The binder, a nanobody, covers a helical surface of the DNA-binding protein HU-beta, where lysine and arginine side chains lie near a stretch of acidic and uncharged residues. The structures and outcomes that follow are all computed, and none has been measured in a laboratory.

Target sequence: MMNKAELLSTVAERAAMSKKDTARVVDTLMDTIAEALAKGEKVQLVGFGNFEVRERSARKGRNPQTGEEIQIQASKTPAFKPGKALKEKVV

Starting nanobody: QVQLVESGGGSVQAGGSLRLSCAASGQTDDIYRVGWFRQAPGKEREGVAALIVAIRSTYYADSVKGRFTVSLDNAKNTVYLQMNSLKPEDTALYYCAAKEVGSGFTGVFEGMDYWGQGTQVTVSA

A model of the two together, with the target as the first chain:
Amino acid sequence: MMNKAELLSTVAERAAMSKKDTARVVDTLMDTIAEALAKGEKVQLVGFGNFEVRERSARKGRNPQTGEEIQIQASKTPAFKPGKALKEKVV
Amino acid sequence: QVQLVESGGGSVQAGGSLRLSCAASGQTDDIYRVGWFRQAPGKEREGVAALIVAIRSTYYADSVKGRFTVSLDNAKNTVYLQMNSLKPEDTALYYCAAKEVGSGFTGVFEGMDYWGQGTQVTVSA
């Protein structure tokens, strides 16, 4: 498993950049994606994948333990959809 | 290491304005995000405003939105909080805080690495 610190060190070395500058770029990248998703926008990195928000509408359901009708609230969750080129790297 | 020093606090009547300053010194290139926080007597400290330095994105608590503005002067390594239309409930000790690059992904008012000593703001009716 590669954690964030290991990833940053690897990227910094390969790009011939300082760890500090690399960390700033990566932090900014993550926040930029998060801000776009918070606005309901998608982030498309062609070939690599898309970051997007998946929505579920509010609906009624049942408590499985009591049988009582309950309100299931609408929800949003961030998602990543891998692109073709990335999927082909795994094969 | 980063040092943060707040200034500009004071007493003002309701409806008035104040501008707080947060001067940063030391390894200021390490700063990724700055924030203003406040703590009223008997209450938990709360986030008020935040700014991500590299992209100039700003965030505000609902209670101050439209009245407070955070800004950055890179040449002076100083972050400002312009507080307009002040209310008695804005009375608090105001802190400047900063988050260092590479210290993890957090909510905008979380994960602060450096804190100032605070500056008092008192708003009278």

Numbering runs sequentially along each chain and follows no antibody scheme. At the start, the binder's CDR1 loop meets target Lys20, Arg24, Asp27, Thr28 and Asp31. CDR2 reaches target Asp31 and Glu35, while CDR3 lies against target Arg24, Asp27, Met30 and Ala34. Each step makes replacements in the binder, starting from the best design so far, and is judged against that design.

## Step 1: Position 101

Changing valine 101 to proline leaves predicted binding essentially unchanged. The valine rests against target Arg24, and the proline ring also reaches Ala23. Meanwhile, binder Tyr32 gains a hydrogen bond to the backbone of target Thr28 but stops packing against Asp31. These shifts may offset one another, and valine stays.

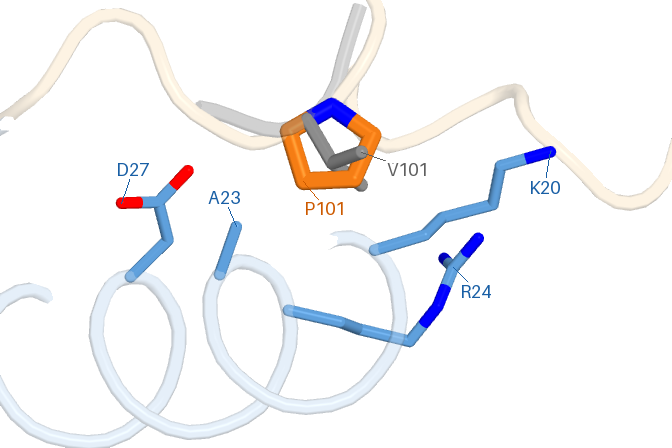
Valine 101 (gray) to proline (orange), with target Lys20, Ala23, Arg24 and Asp27 in blue. Only one of the repeated predictions is pictured each time, with dashes for its possible hydrogen bonds; the description keeps to bonds found in a majority of the models.

## Step 2: Position 105

The replacement of phenylalanine 105 to leucine ranks worse and is dropped. The aromatic ring lies against target Met30 and Ala34, whereas the leucine variant cannot be placed reliably on the target. A smaller, branched side chain may cover this nonpolar patch less well.

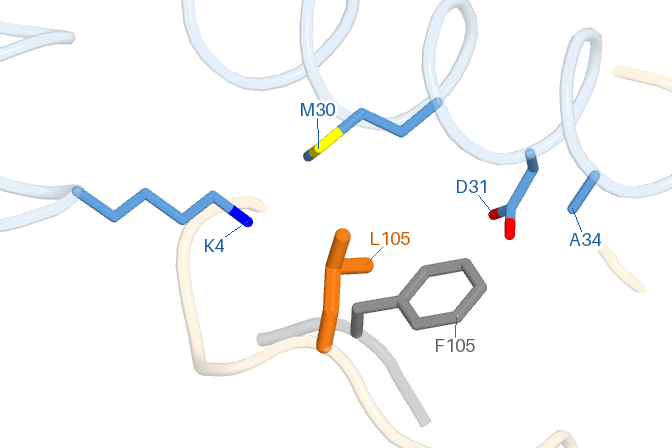
Phenylalanine 105 to leucine, near target Met30, Asp31 and Ala34.

## Step 3: Position 55

Changing isoleucine 55 to methionine is predicted to boost binding. Isoleucine only grazes target Thr28, Thr32 and Glu35, but methionine settles against Thr28, Asp31 and Glu35. Its longer, flexible chain probably follows the helix surface more closely. Met55 is carried forward.

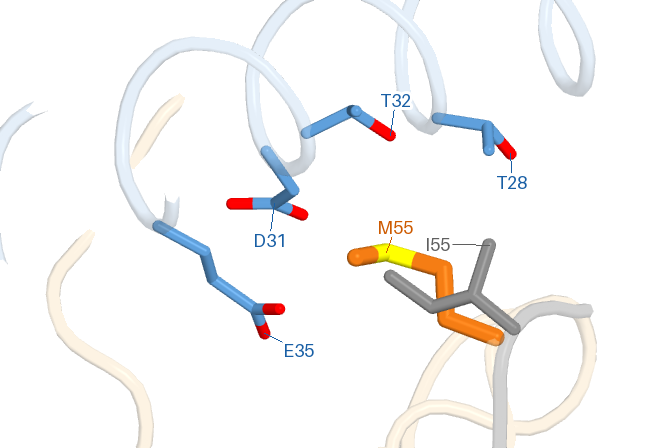
Isoleucine 55 to methionine, beside target Thr28, Asp31, Thr32 and Glu35.

## Step 4: Positions 29, 102 and 104

Together, aspartate 29 to asparagine, glycine 102 to aspartate and glycine 104 to serine rank far worse and are discarded. Binder Asp29 and Gly102 normally make backbone hydrogen bonds to target Arg24 and Asp27, respectively, while Gly104 skims target Lys4. The variant has no dependable pose. A new carboxylate near Asp27 could be repelled, but no single replacement can be blamed.

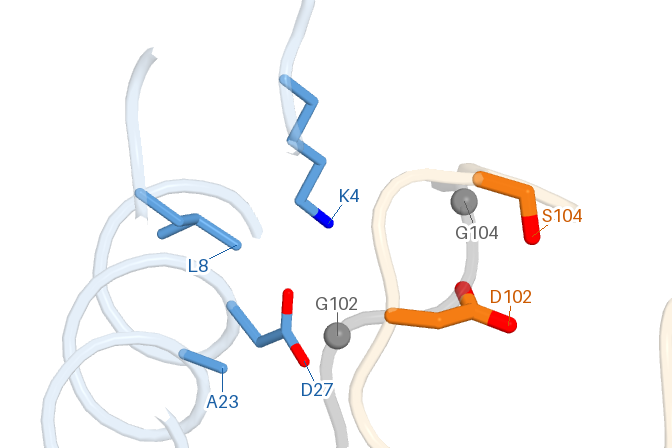
Glycine 102 to aspartate and glycine 104 to serine, laid onto the earlier design's pose, with target Lys4, Leu8, Ala23 and Asp27.

## Step 5: Position 103

Serine 103 to arginine is predicted to be harmless, but brings no gain and is not kept. Serine lightly touches target Lys4 and Asp27, and arginine finds no lasting partner despite its reach. Binder Tyr32 also loses its packing against target Thr28, apparently at little cost.

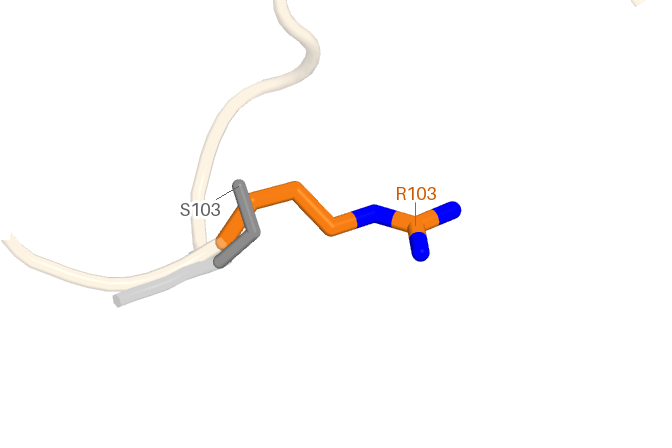
Serine 103 to arginine, with no target residue close enough to be drawn.

## Step 6: Positions 32, 57 and 103

With tyrosine 32 to tryptophan, serine 57 to glycine and serine 103 to alanine, predicted binding is greatly reduced. The set removes the hydroxyls of binder Tyr32, which hydrogen bonds to target Asp31 and the Asp27 backbone, and of Ser57, which bonds to target Glu35. Those losses or tryptophan's bulk could be responsible, but the variant's placement is too uncertain to tell. None of the replacements is retained.

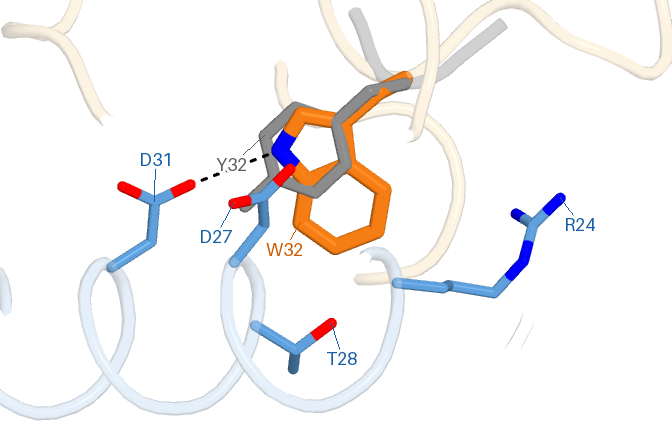
Tyrosine 32 to tryptophan, among target Arg24, Asp27, Thr28 and Asp31.

## Step 7: Position 32

On its own, tyrosine 32 to alanine is predicted to diminish binding. Besides hydrogen bonding, tyrosine presses against target Asp27, Thr28 and Asp31, whereas alanine scarcely reaches Asp27. Binder Met55 also loses its packing on target Thr28. Added contact between binder Asp30 and target Lys20 seems insufficient to compensate, and tyrosine remains.

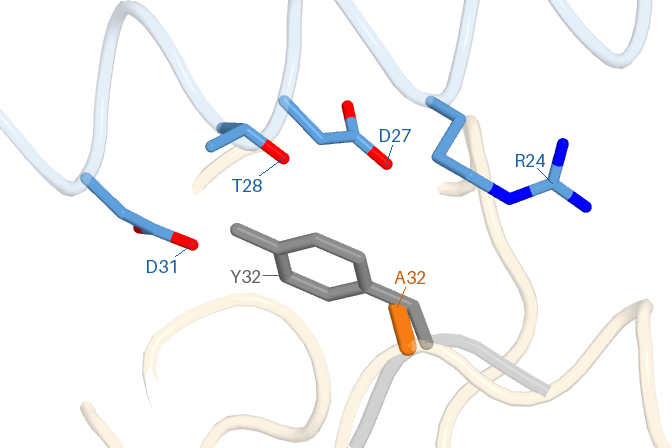
Tyrosine 32 to alanine, with target Arg24, Asp27, Thr28 and Asp31.

## Step 8: Position 103

Changing serine 103 to glutamine ranks better, and Gln103 joins Met55 in the best design so far. Glancing contacts with target Lys4 and Asp27 give way to a backbone hydrogen bond with Lys4. Because the bond involves the backbone, glutamine may help by altering how the loop sits.

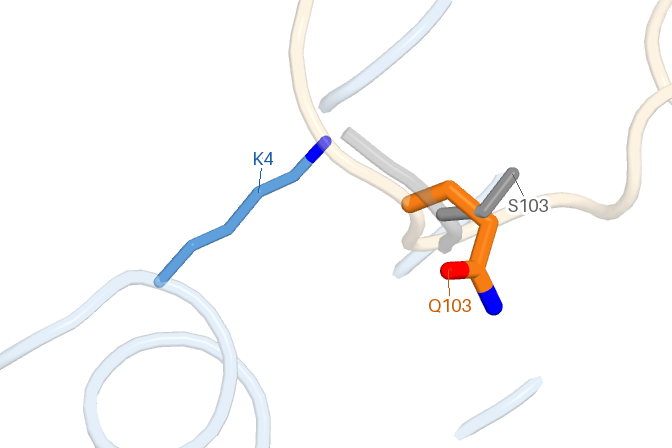
Serine 103 to glutamine, next to target Lys4.

## Step 9: Positions 32, 52 and 105

Combining tyrosine 32 to proline, isoleucine 52 to valine and phenylalanine 105 to tryptophan is predicted to be very harmful, so the set is dropped. Beforehand, binder Ile52 contacts target Asp31, and Phe105 now lies against Met30 and Asp31. No reliable complex emerges afterwards. Proline cannot supply tyrosine's hydrogen bonds, though its effect is inseparable from the size changes at the other positions.

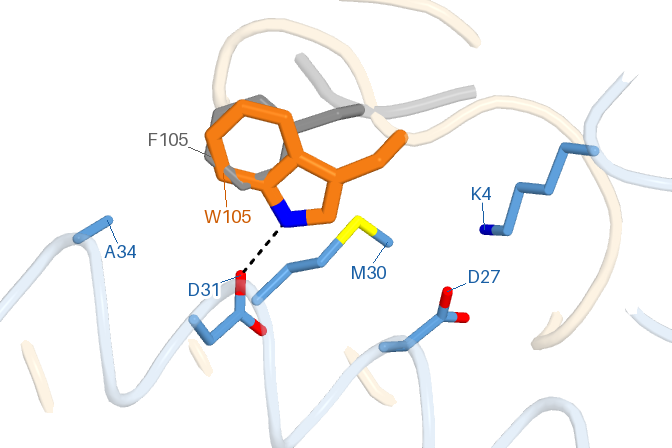
Phenylalanine 105 to tryptophan, near target Lys4, Asp27, Met30, Asp31 and Ala34.

## Step 10: Positions 30, 32 and 59

A variant with aspartate 30 to tryptophan, tyrosine 32 to asparagine and tyrosine 59 to histidine ranks worse and is set aside. Trp30 leans on target Lys20 in place of a salt bridge, which binder Asp29 now supplies. His59 preserves a hydrogen bond to target Glu35, but Asn32 only brushes target Thr28 and Asp31. Losing the Tyr32 contacts is a plausible cause, although this step does not isolate it.

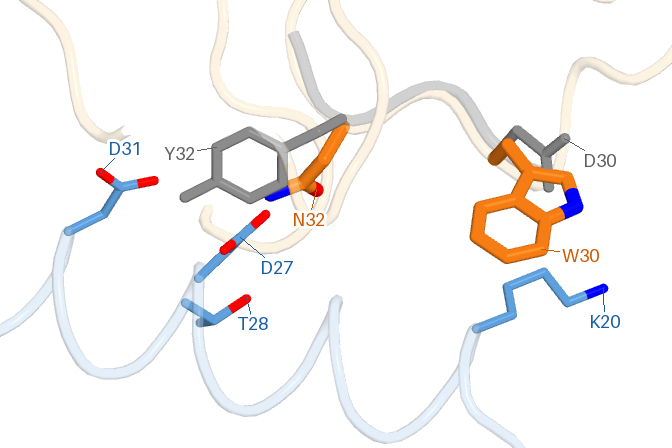
Tyrosine 32 to asparagine and aspartate 30 to tryptophan, with target Lys20, Asp27, Thr28 and Asp31.

## Step 11: Position 104

After glycine 104 to asparagine, predicted binding is about the same. Either residue makes only marginal contact with target Lys4, so the added amide appears to be tolerated without contributing. The best design so far keeps glycine.

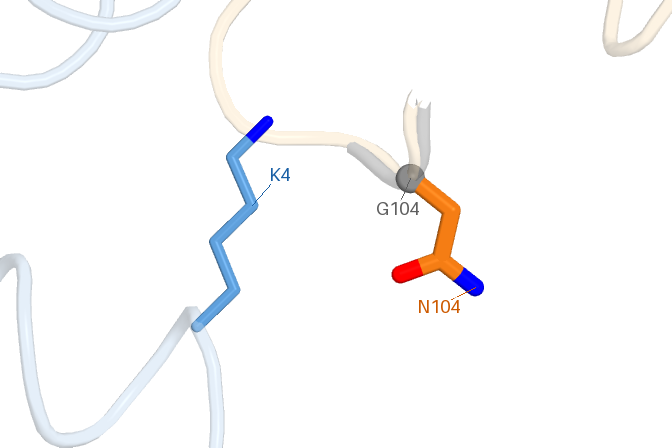
Glycine 104 to asparagine, beside target Lys4.

## Step 12: Position 59

Tyrosine 59 to phenylalanine is predicted to diminish binding sharply and is not adopted. Tyrosine hydrogen bonds to target Glu35, which phenylalanine hardly touches. Since the side chains differ only by a hydroxyl, donating a hydrogen bond to this carboxylate appears to matter greatly.

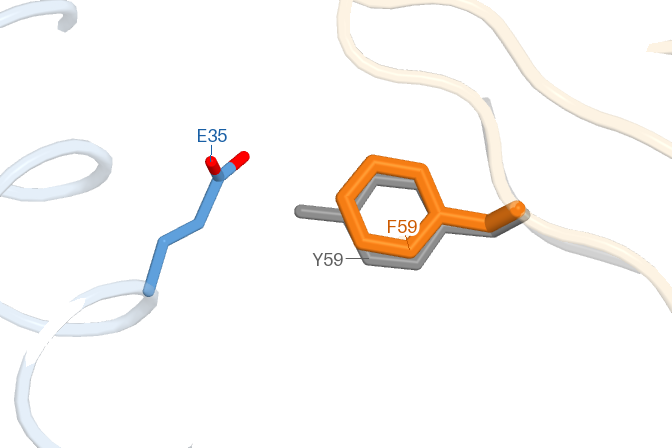
Tyrosine 59 to phenylalanine, next to target Glu35.

## Step 13: Positions 32, 52 and 105

The combination of tyrosine 32 to phenylalanine, isoleucine 52 to proline and phenylalanine 105 to leucine ranks far worse and is discarded. The original residues all contact target Asp31, and the variant's position cannot be modelled with confidence. Leu105 already ranks worse alone; the missing hydroxyl at 32 and a constrained backbone at 52 may add to the loss.

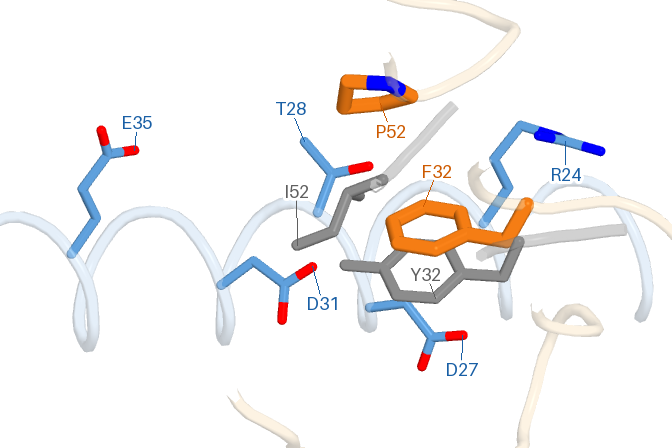
Tyrosine 32 to phenylalanine and isoleucine 52 to proline, with target Arg24, Asp27, Thr28, Asp31 and Glu35.

## Step 14: Position 57

Changing serine 57 to methionine reduces predicted binding, so serine stays. Its hydrogen bond to target Glu35 becomes a packing contact. Binder Tyr59 gains packing against that glutamate, while binder Met55 loses it. The carboxylate seems better served here by a small hydroxyl than by a nonpolar chain.

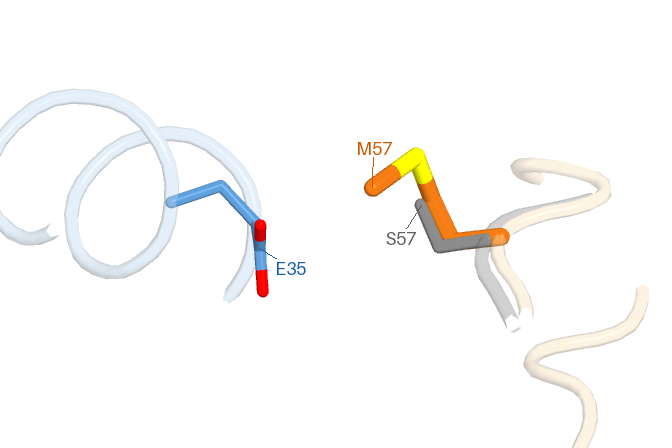
Serine 57 to methionine, beside target Glu35.

## Step 15: Position 59

Tyrosine 59 to leucine ranks far worse and is not kept. The hydrogen bond to target Glu35 disappears, and the shorter leucine holds no consistent contact with the target. As with phenylalanine, hydrophobic bulk appears to be a poor substitute for the hydroxyl.

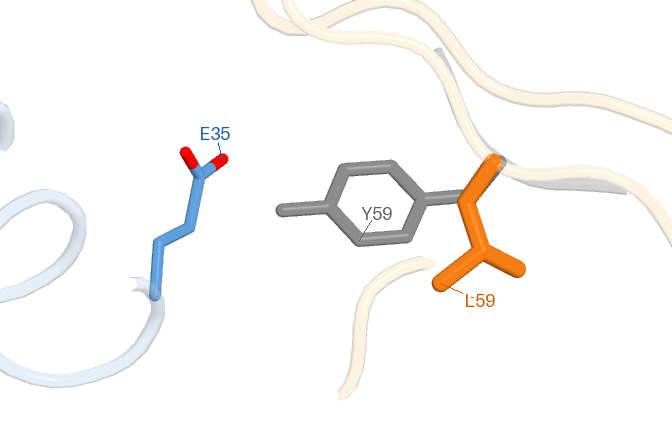
Tyrosine 59 to leucine, with target Glu35.

## Step 16: Positions 100, 104 and 105

With glutamate 100 to phenylalanine, glycine 104 to asparagine and phenylalanine 105 to tyrosine, predicted binding is improved, and all three are carried forward. Tyr105 keeps the ring against target Met30 and Asp31 and adds a hydrogen bond to Asp31. Position 100 has no stable target contact before or after, and position 104 still just grazes target Lys4. The new hydrogen bond is a possible explanation, but Tyr105 and Phe100 are not tested separately, so the gain belongs to the set.

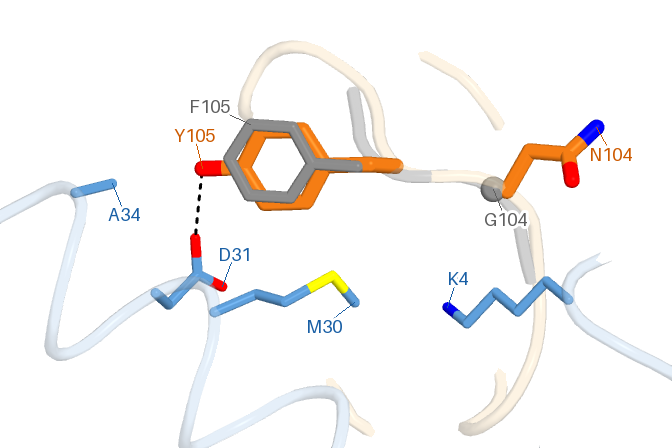
Phenylalanine 105 to tyrosine and glycine 104 to asparagine, near target Lys4, Met30, Asp31 and Ala34.

## Step 17: Positions 29, 57 and 59

Aspartate 29 to arginine, serine 57 to histidine and tyrosine 59 to lysine are together predicted to be very harmful and are dropped. Arg29 retains the backbone hydrogen bond to target Arg24. Target Glu35, however, loses its hydrogen bonds to the binder: His57 merely rests against it, and Lys59 finds no steady partner despite its complementary charge. Binder Met55 and Tyr105 also lose packing against target Glu35 and Asp31, respectively. Disruption around these acidic residues probably contributes to the decline.

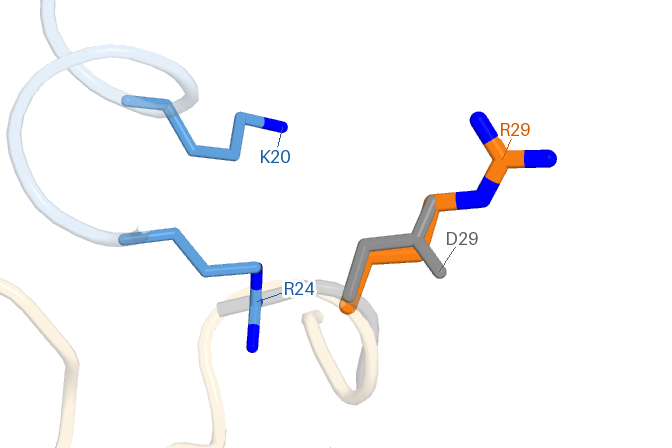
Aspartate 29 to arginine, near target Lys20 and Arg24.

## The resulting design and the target's preferences

The best design overall comes from step 16 and ranks far better than the start, with a confidently predicted interface. It carries isoleucine 55 to methionine, glutamate 100 to phenylalanine, serine 103 to glutamine, glycine 104 to asparagine and phenylalanine 105 to tyrosine.

Final nanobody: QVQLVESGGGSVQAGGSLRLSCAASGQTDDIYRVGWFRQAPGKEREGVAALIVAMRSTYYADSVKGRFTVSLDNAKNTVYLQMNSLKPEDTALYYCAAKFVGQNYTGVFEGMDYWGQGTQVTVSA

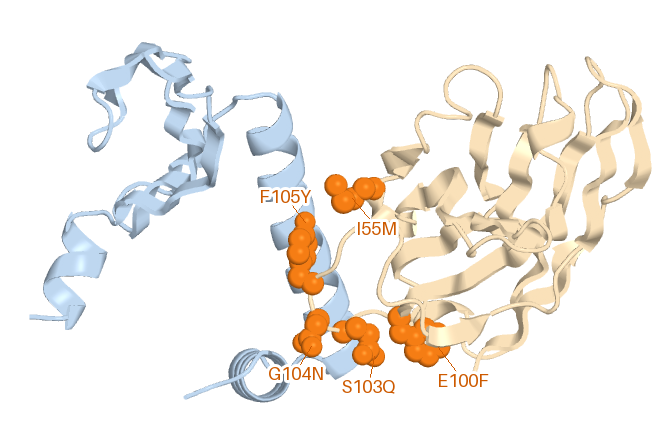
The whole final complex, with the target pale blue, the binder pale orange and side chains that differ from the start as orange spheres.

The predictions favor a binder that meets the target's acidic residues with neutral hydrogen bond donors and close packing. Binder Tyr32 supplies both at target Asp27 and Asp31, while binder Ser57 and Tyr59 offer hydroxyls to target Glu35. Position 55 favors a flexible methionine along the helix, with binder Ile52 nearby against target Asp31. Position 105 suits phenylalanine or tyrosine over target Met30. Glutamine is favored at 103, near target Lys4. Binder Asp30 retains a salt bridge to target Lys20, and binder Asp29 and Gly102 retain backbone hydrogen bonds, though these three positions are never varied alone.

Proline at 101 and asparagine at 104 appear tolerated. The predictions argue against shrinking Tyr32, putting leucine at 105 or exchanging the hydroxyl-bearing residues at 57 and 59 for nonpolar ones. They also give no support for simply adding positive charge near the acidic patch, since neither Arg103 nor Lys59 in the binder finds a stable partner there.